Client: An arginine near the C-terminus of this bacterial aspartate kinase sits on a helix, beside a strand that a binder can pair with. The target sequence is: MTDPQKIETGGLIYKGHISMVGLIGIPTQPGIGGRYFSHLAEADIHVELIVNLFDGDKYDHILVCVDRDNFDATLEITQKIHEMVGSQSIIHDRNVALVCISSLDFEESQVIAGHMFKTLGDNDINILGISSSVSSVTCMIEDKDLDKALFELRQAFIL

My starting design, a minibinder of 87 residues, is: MLRRKAVRTYGGREYTLDIVIYLEGVDDDGDATLYVQITIRNNSEPPDPDNDIYQDAQMTKKADDDEDTVFDKVLERIDKVLNRVLR

Predicted starting complex, target first:
Amino acid sequence: MTDPQKIETGGLIYKGHISMVGLIGIPTQPGIGGRYFSHLAEADIHVELIVNLFDGDKYDHILVCVDRDNFDATLEITQKIHEMVGSQSIIHDRNVALVCISSLDFEESQVIAGHMFKTLGDNDINILGISSSVSSVTCMIEDKDLDKALFELRQAFIL
Amino acid sequence: MLRRKAVRTYGGREYTLDIVIYLEGVDDDGDATLYVQITIRNNSEPPDPDNDIYQDAQMTKKADDDEDTVFDKVLERIDKVLNRVLR
């Protein structure tokens, strides 16, 4: 009989009441991302998470997470920027949550990420977006999956 | 159960931490497991439990640690994590 090995971490951090808005297929030019975030800041919209993906050729993708009370305002600004810069599309989800596993003293977020993705995937929880640093991995999930995600992550990691 | 509030700054923003600690599993050496639950509230926004951030952690309490030492160690760990996560 083989028990799964629990991975030691710095803790589980989570937040509900989040919305996501994404700006997809942004032409790769200096200053476009800065313009988007400047408009959000001018509207006093705090961004909880930024996921920025470079296509490698000619497009970038930006996803932001904001408090749900700011969803409509964020979407309006995102539509304005979409038209201004000629991006390909906008995606959004009003009801998401963020779950994060952090390490304390080493930079092995890849190990944490693999275990986290397997734990969520084995429990039929879709990951909508991922942000990682050298010491933490954050997954964006549907808000309806938050309680199940927390239960399973608490079992899968030594927090 | 041990409980304290602390005010900390992470990423240029002030937060109130509500720190709750449960002690379990005292062994023959007197060491215990601490289960730490933190509610993290951004003081720059109106109070709203829906906007709170939550953290769970486990730590070991040494037999010789008094209550103030326990909270100092817990807060040191919280600071290490949240300075990285709440940038």
């Amino acid at each position: 009989m083989t028990d799964p090995q629990k991975i030691e971490t710095g803790g589980l951090i989570y937040k509900g009441h989040i919305s996501m808005v994404g700006l997809i297929g942004i032409p790769t030019q200096p200053g476009i991302g800065g313009r988007y975030f400047s408009h959000l800041a001018e509207a006093d919209i705090h961004v909880e998470l930024i996921v920025n993906l470079f296509d490698g050729d000619k497009y970038d993708h930006i996803l932001v997470c904001v408090d749900r009370d700011n969803f409509d305002a964020t979407l309006e600004i995102t539509q304005k920027i979409h038209e201004m810069v000629g991006s390909q599309s906008i995606i959004h989800d009003r009801n998401v949550a963020l779950v994060c596993i952090s390490s304390l003293d080493f930079e092995e977020s890849q190990v944490i990420a693999g275990h986290m993705f397997k734990t969520l995937g084995d429990n039929d929880i879709n990951i909508l977006g991922i942000s990682s640093s050298v010491s933490s991995v954050t997954c964006m999930i549907e808000d309806k999956d938050l309680d199940k995600a927390l239960f399973e992550l608490r079992q899968a990691f030594i927090l | 159960m041990l409980r304290r509030k602390a005010v900390r700054t992470y990423g240029g923003r002030e937060y109130t931490l509500d720190i709750v600690i449960y002690l379990e599993g005292v062994d023959d050496d007197g060491d215990a497991t601490l289960y730490v639950q933190i509610t993290i509230r951004n003081n720059s926004e109106p109070p709203d439990p829906d906007n709170d951030i939550y953290q769970d952690a486990q730590m070991t309490k040494k037999a010789d640690d008094d209550e103030d030492t326990v909270f100092d160690k817990v807060l040191e760990r919280i600071d290490k994590v949240l300075n990285r996560v709440l940038r």

How do they meet?

Consultant: That arginine, target R154, forms a salt bridge with binder D56. The binder's fourth strand makes backbone hydrogen bonds to target L12, Y14 and L159, the preceding loop lies near target H17 and D69, and the binder's helix rests against target G10 and C100. All structures and effects here are computed, and none is confirmed by experiment. Each mutant is compared with the template, meaning the best design so far.

Client: What happens with I40L, N51K and Y54H in the binder?

Consultant: Predicted binding is far stronger, and this becomes the template. Loop residue N51 hydrogen-bonds through the backbone with target K15, whereas K51 lies against target H17 and D67 and forms a salt bridge with D69. Binder D48 also stops crowding that like-charged aspartate. H54 keeps the tyrosine's contacts with target Y14, and position 40, on the third strand, has no steady target contact. Charge matching by lysine is the likeliest cause, though the mutations are not separated.

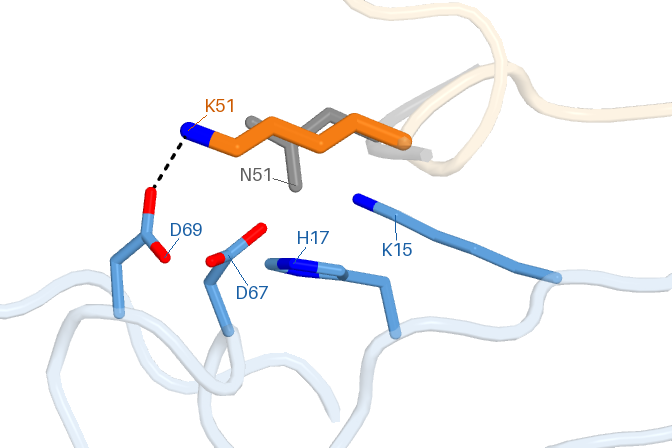
N51K near target K15, H17, D67 and D69, with the old side chain gray, the new one orange and target residues blue. Only one of the repeated predictions is pictured each time, with dashes for its possible hydrogen bonds; a bond that most other predictions lack is treated as absent in the text.

Client: And D56N, R77D and K80L?

Consultant: This is a far poorer predicted binder. N56 keeps the strand pairing with target L12, but offers R154 a hydrogen bond in place of a salt bridge. On the binder's helix, R77 hydrogen-bonds to the backbone of target G10 and L159, while D77 holds nothing steadily. Position 80 has no lasting contact either way. The binder also shifts its pose, so blame is hard to divide.

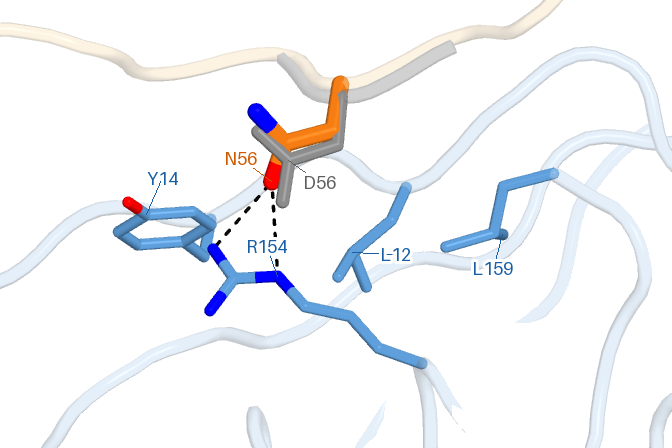
D56N with target L12, Y14, R154 and L159.

Client: What about D56F alone?

Consultant: It is predicted to weaken binding. The backbone pairing survives and the ring lies against target L12, Y14 and R154, but the salt bridge is gone. Extra packing apparently does not repay the loss of a negative charge beside the arginine.

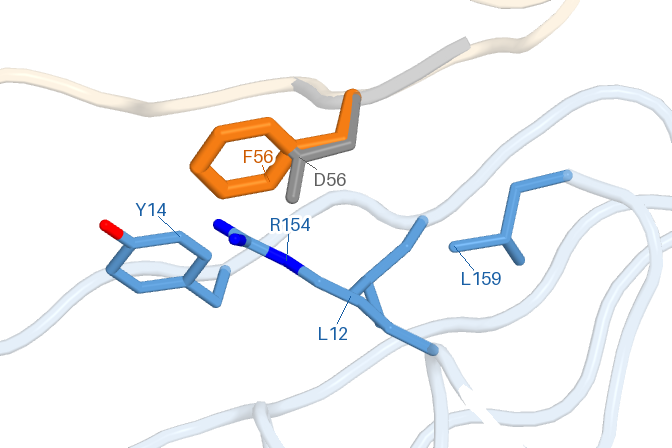
D56F with target L12, Y14, R154 and L159.

Client: How does the neighboring A57Y fare?

Consultant: It underperforms in silico. The alanine only grazes target G10 and L159. Tyrosine presses against L159, but binder Q58 loses its own packing there, and binder R77 loses its hydrogen bond to target G10. A bulky side chain seems to displace its neighbors.

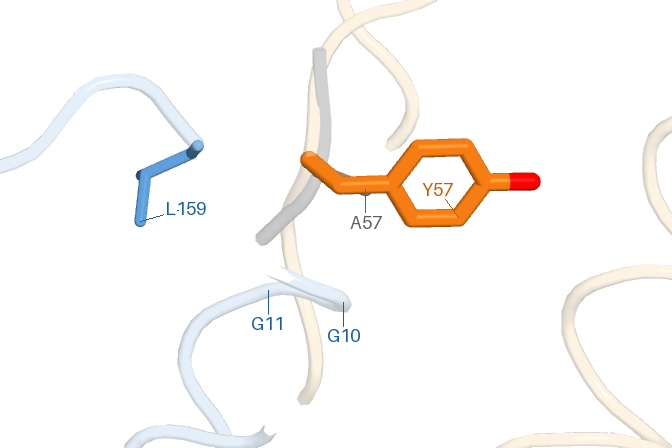
A57Y beside target G10, G11 and L159.

Client: What does R77I do?

Consultant: It is predicted to destabilize the complex greatly. Arginine rests on target G10 and hydrogen-bonds to the backbone there and at L159, while isoleucine makes no steady contact. Binder E45 also ends up near the like-charged target D67. The site probably needs a long hydrogen-bond donor, which neither isoleucine nor aspartate supplies.

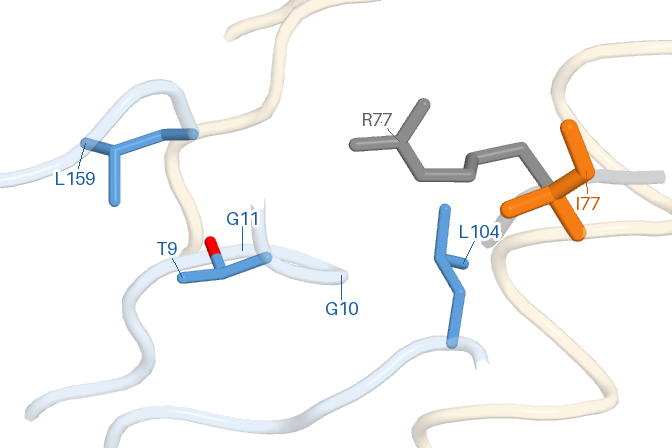
R77I among target T9, G10, G11, L104 and L159.

Client: And R84E, further along the helix?

Consultant: Predicted binding is essentially unchanged, and the template stays. R84 hydrogen-bonds to the backbone of target S103 and leans on S135, whereas glutamate merely brushes S135. Those contacts appear dispensable, even with the charge reversed.

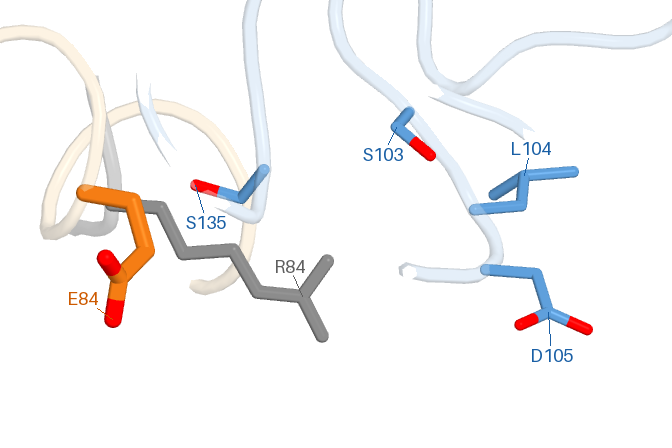
R84E near target S103, L104, D105 and S135.

Client: What comes of D48N, K51E and V85M?

Consultant: Predicted binding is much weaker. E51 still lies against target H17 and D67, but now places a negative charge beside D67 and D69. Loop residue N48 hardly reaches the target, much like D48. On the helix, M85 adds target I13 and S136 to valine's contact with C100, while binder V81 leaves target G10. Repulsion at position 51 is a plausible cause, though not isolated.

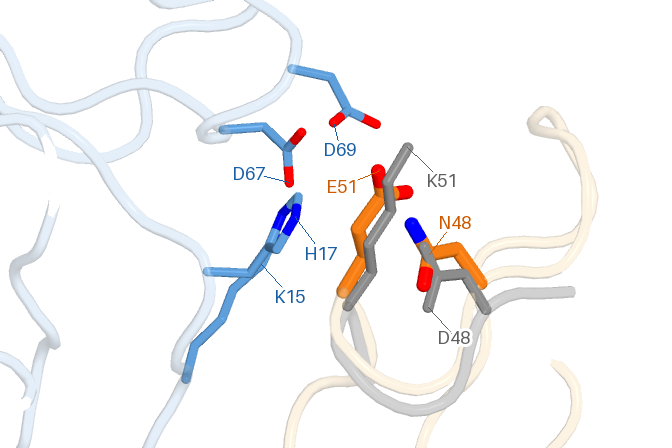
K51E and D48N with target K15, H17, D67 and D69.

Client: How about K51H with R84Y?

Consultant: The pair underperforms in silico by a wide margin. H51 hydrogen-bonds to target D67 and D69, but the salt bridge disappears and binder D48 again approaches D69. Y84 stays against target S135 without the bond to S103. Histidine is mostly neutral, so it may replace lysine poorly, although the tyrosine could contribute too.

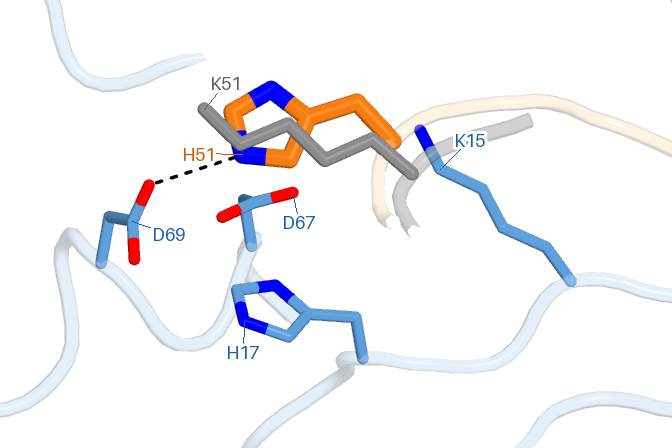
K51H with target K15, H17, D67 and D69.

Client: What about M59L and I78V?

Consultant: This is a better predicted binder and becomes the template. Neither position, on the fourth strand and the helix respectively, steadily touches the target before or after. Elsewhere, binder K51 gains a backbone hydrogen bond with target K15, and binder Q58 gains a bond to the backbone of target L159. The binder may repack internally, but direct contacts do not explain the gain.

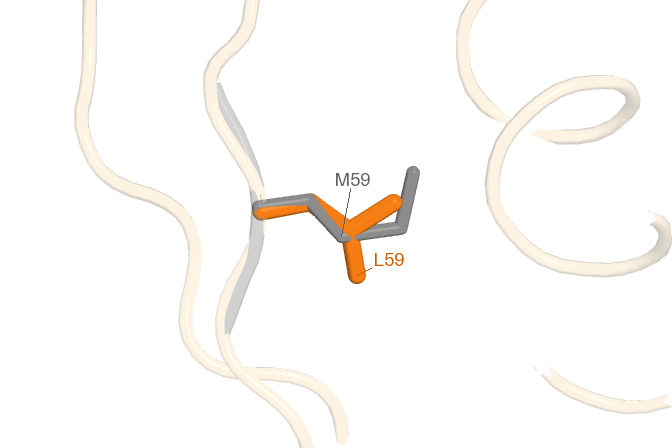
M59L, with no target residue close enough to be drawn.

Client: What is the effect of D56H?

Consultant: Predicted binding is weaker. Histidine keeps the pairing with target L12 and both touches and hydrogen-bonds to R154, but forms no salt bridge. The bonds just gained by binder K51 and Q58 also vanish. A hydrogen bond seems an incomplete substitute for the charge.

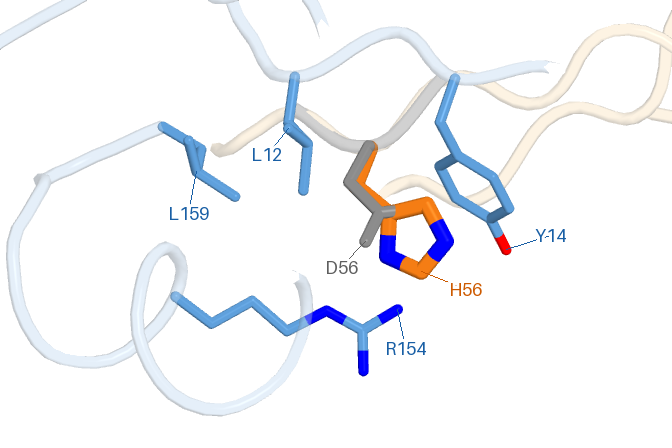
D56H with target L12, Y14, R154 and L159.

Client: And K80F?

Consultant: It performs about level with the template in silico and is not kept. Lysine skims target L104 and D105, and phenylalanine skims S103, which suggests a peripheral position. Binder K51 loses its backbone bond with target K15 at no evident cost.

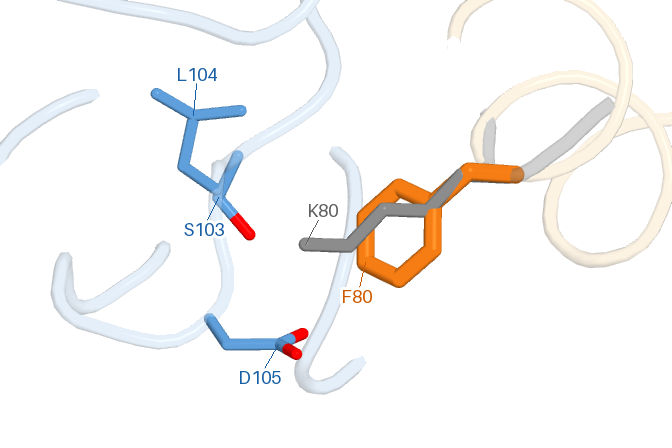
K80F near target S103, L104 and D105.

Client: What do Y35F, D56Q and A57P do together?

Consultant: They are predicted to weaken binding sharply. On the third strand, F35 lacks the hydroxyl through which Y35 bonds to target R154, and Q56 reduces the salt bridge with that arginine to a hydrogen bond. P57, like alanine, scarcely meets the target, but proline tends to distort strands. Binder Q58 trades its backbone pairing with target L159 for contacts with I158, and binder K51 and R77 lose bonds to target K15 and G10 respectively. Any of the mutations could share the blame.

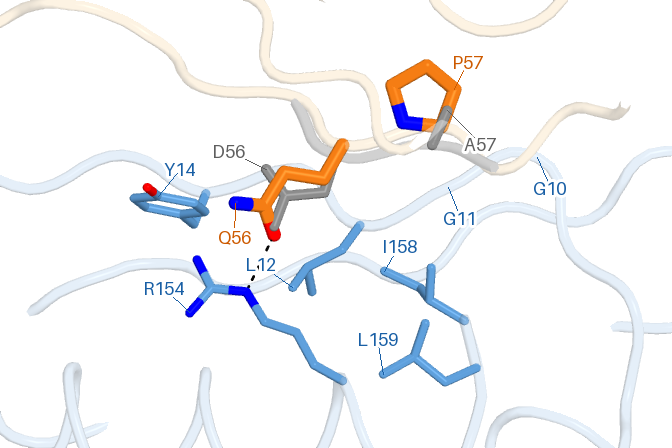
D56Q and A57P among target G10, G11, L12, Y14, R154, I158 and L159.

Client: How does H54F with R84V compare?

Consultant: It is a poorer predicted binder. F54 preserves histidine's backbone pairing and packing with target Y14. In this template R84 bonds to the backbone of target L104 and rests on F106, while V84 only grazes S133 and S135. Binder Q58 and R77 also lose hydrogen bonds to target L159. Since R84E is tolerated, losing the arginine is not a sufficient explanation, and the cause remains open.

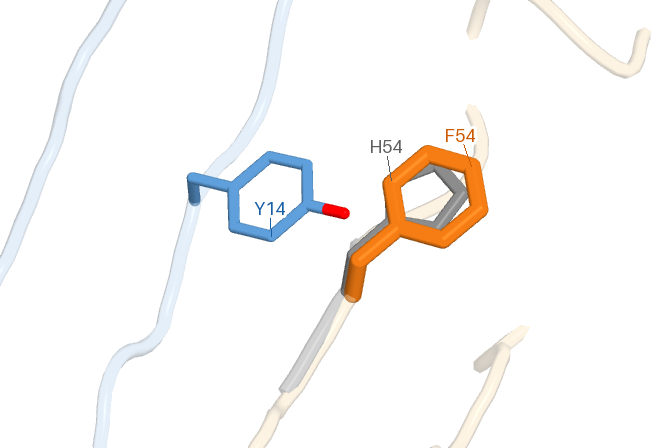
H54F beside target Y14.

Client: What about Q55F?

Consultant: It is predicted to stabilize the complex and joins the template. Both side chains extend from the fourth strand onto target I13, but a nonpolar ring probably suits that isoleucine better than a polar amide does. The gain comes despite binder Q58 losing a hydrogen bond to target L159.

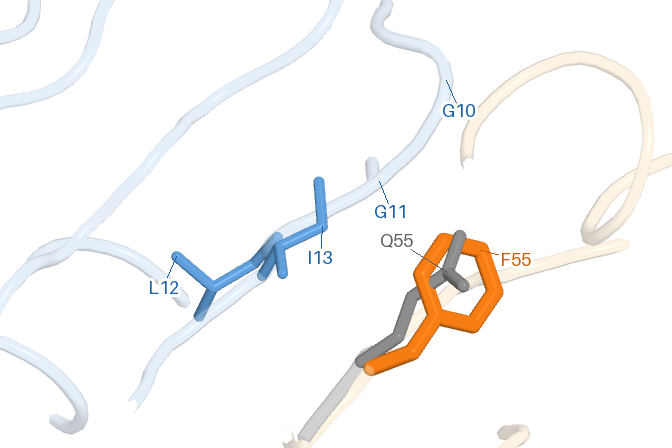
Q55F with target G10, G11, L12 and I13.

Client: And V85H?

Consultant: Predicted binding is about the same, so valine stays. Histidine keeps the contact with target C100 and adds I13, while binder F55 reaches target G11. The extra contact brings no clear benefit.

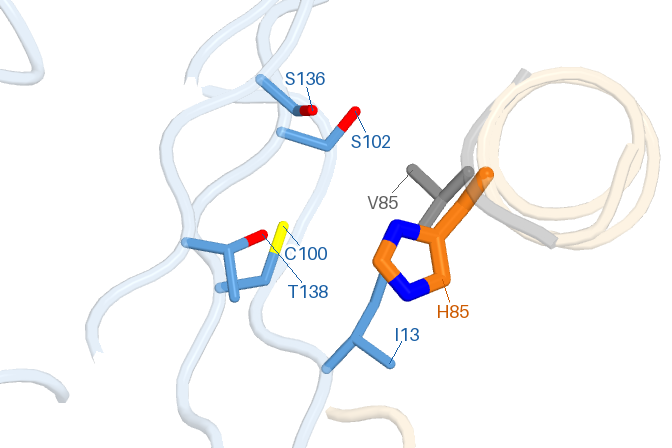
V85H among target I13, C100, S102, S136 and T138.

Client: What happens with D52E, Q58M and L82P?

Consultant: The mutant underperforms in silico. Loop position 52 still barely reaches target Y14 and K15, and M58 retains glutamine's backbone pairing and packing with target L159. Position 82 moves its glancing contact from target I13 to S102, S135 and S136. Binder Y35 bonds to target R154 again, but binder V81 comes off target G10. Proline may disturb the helix, though its effect is not isolated.

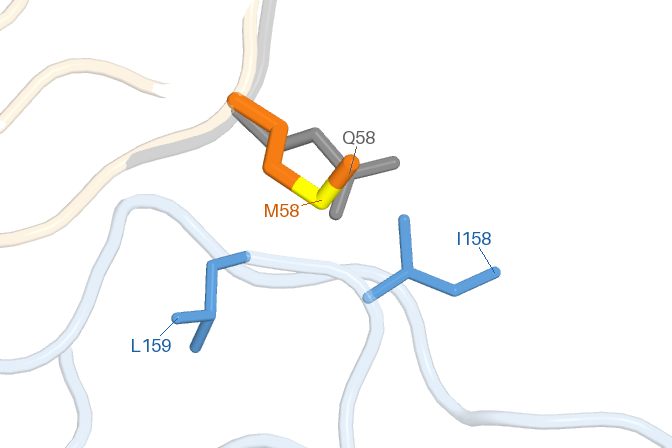
Q58M beside target I158 and L159.

Client: What does K51L do?

Consultant: It is predicted to destabilize the complex. Here lysine touches target H17 and forms salt bridges with D67 and D69. Leucine only rests against D67, and binder D48 again sits near target D69. This single mutation supports the inference that position 51 needs a positive charge.

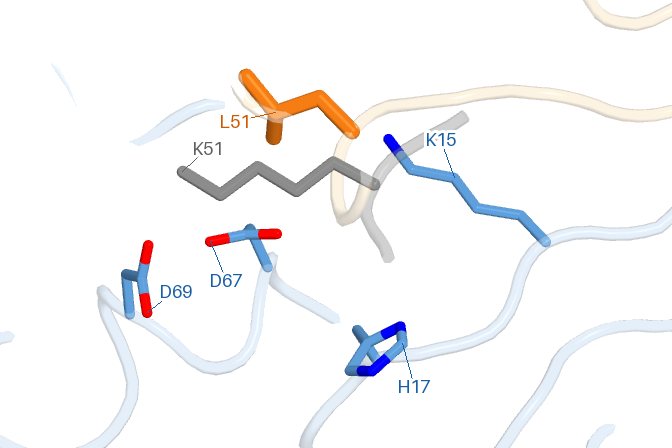
K51L with target K15, H17, D67 and D69.

Client: Which design comes out best overall?

Consultant: The template carrying I40L, N51K, Y54H, Q55F, M59L and I78V is a far better predicted binder than the start, with a confidently modelled interface. Its sequence is: MLRRKAVRTYGGREYTLDIVIYLEGVDDDGDATLYVQITLRNNSEPPDPDKDIHFDAQLTKKADDDEDTVFDKVLERVDKVLNRVLR

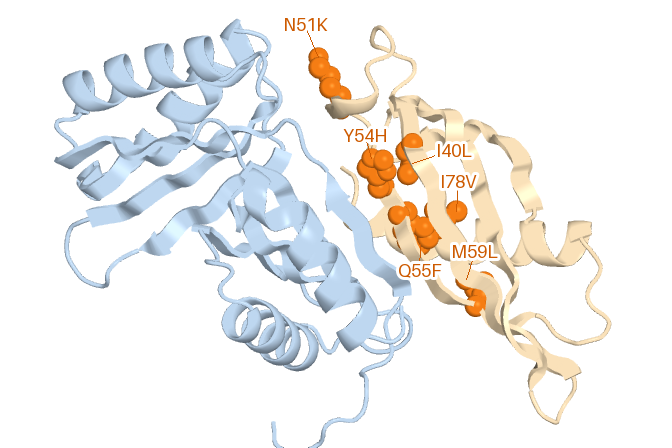
The final complex, with the target pale blue, the binder pale orange and side chains that differ from the start as orange spheres.

Client: So what does this target want from a binder?

Consultant: The predictions favor a strand whose positions 54, 56 and 58 pair with the backbone of target Y14, L12 and L159. Around it, they favor lysine at 51 facing target D67 and D69, aspartate at 56 facing target R154, and arginine at 77 reaching the backbone of target G10 and L159. Phenylalanine at 55 suits target I13, and position 57 is best kept small. Binder positions 80, 84 and 85 tolerate some change, while residues outside the interface can still matter. The predictions disfavor removing or reversing the charges at 51, 56 and 77, even in exchange for packing or hydrogen bonds, and, less certainly, placing proline in the pairing strand or the helix.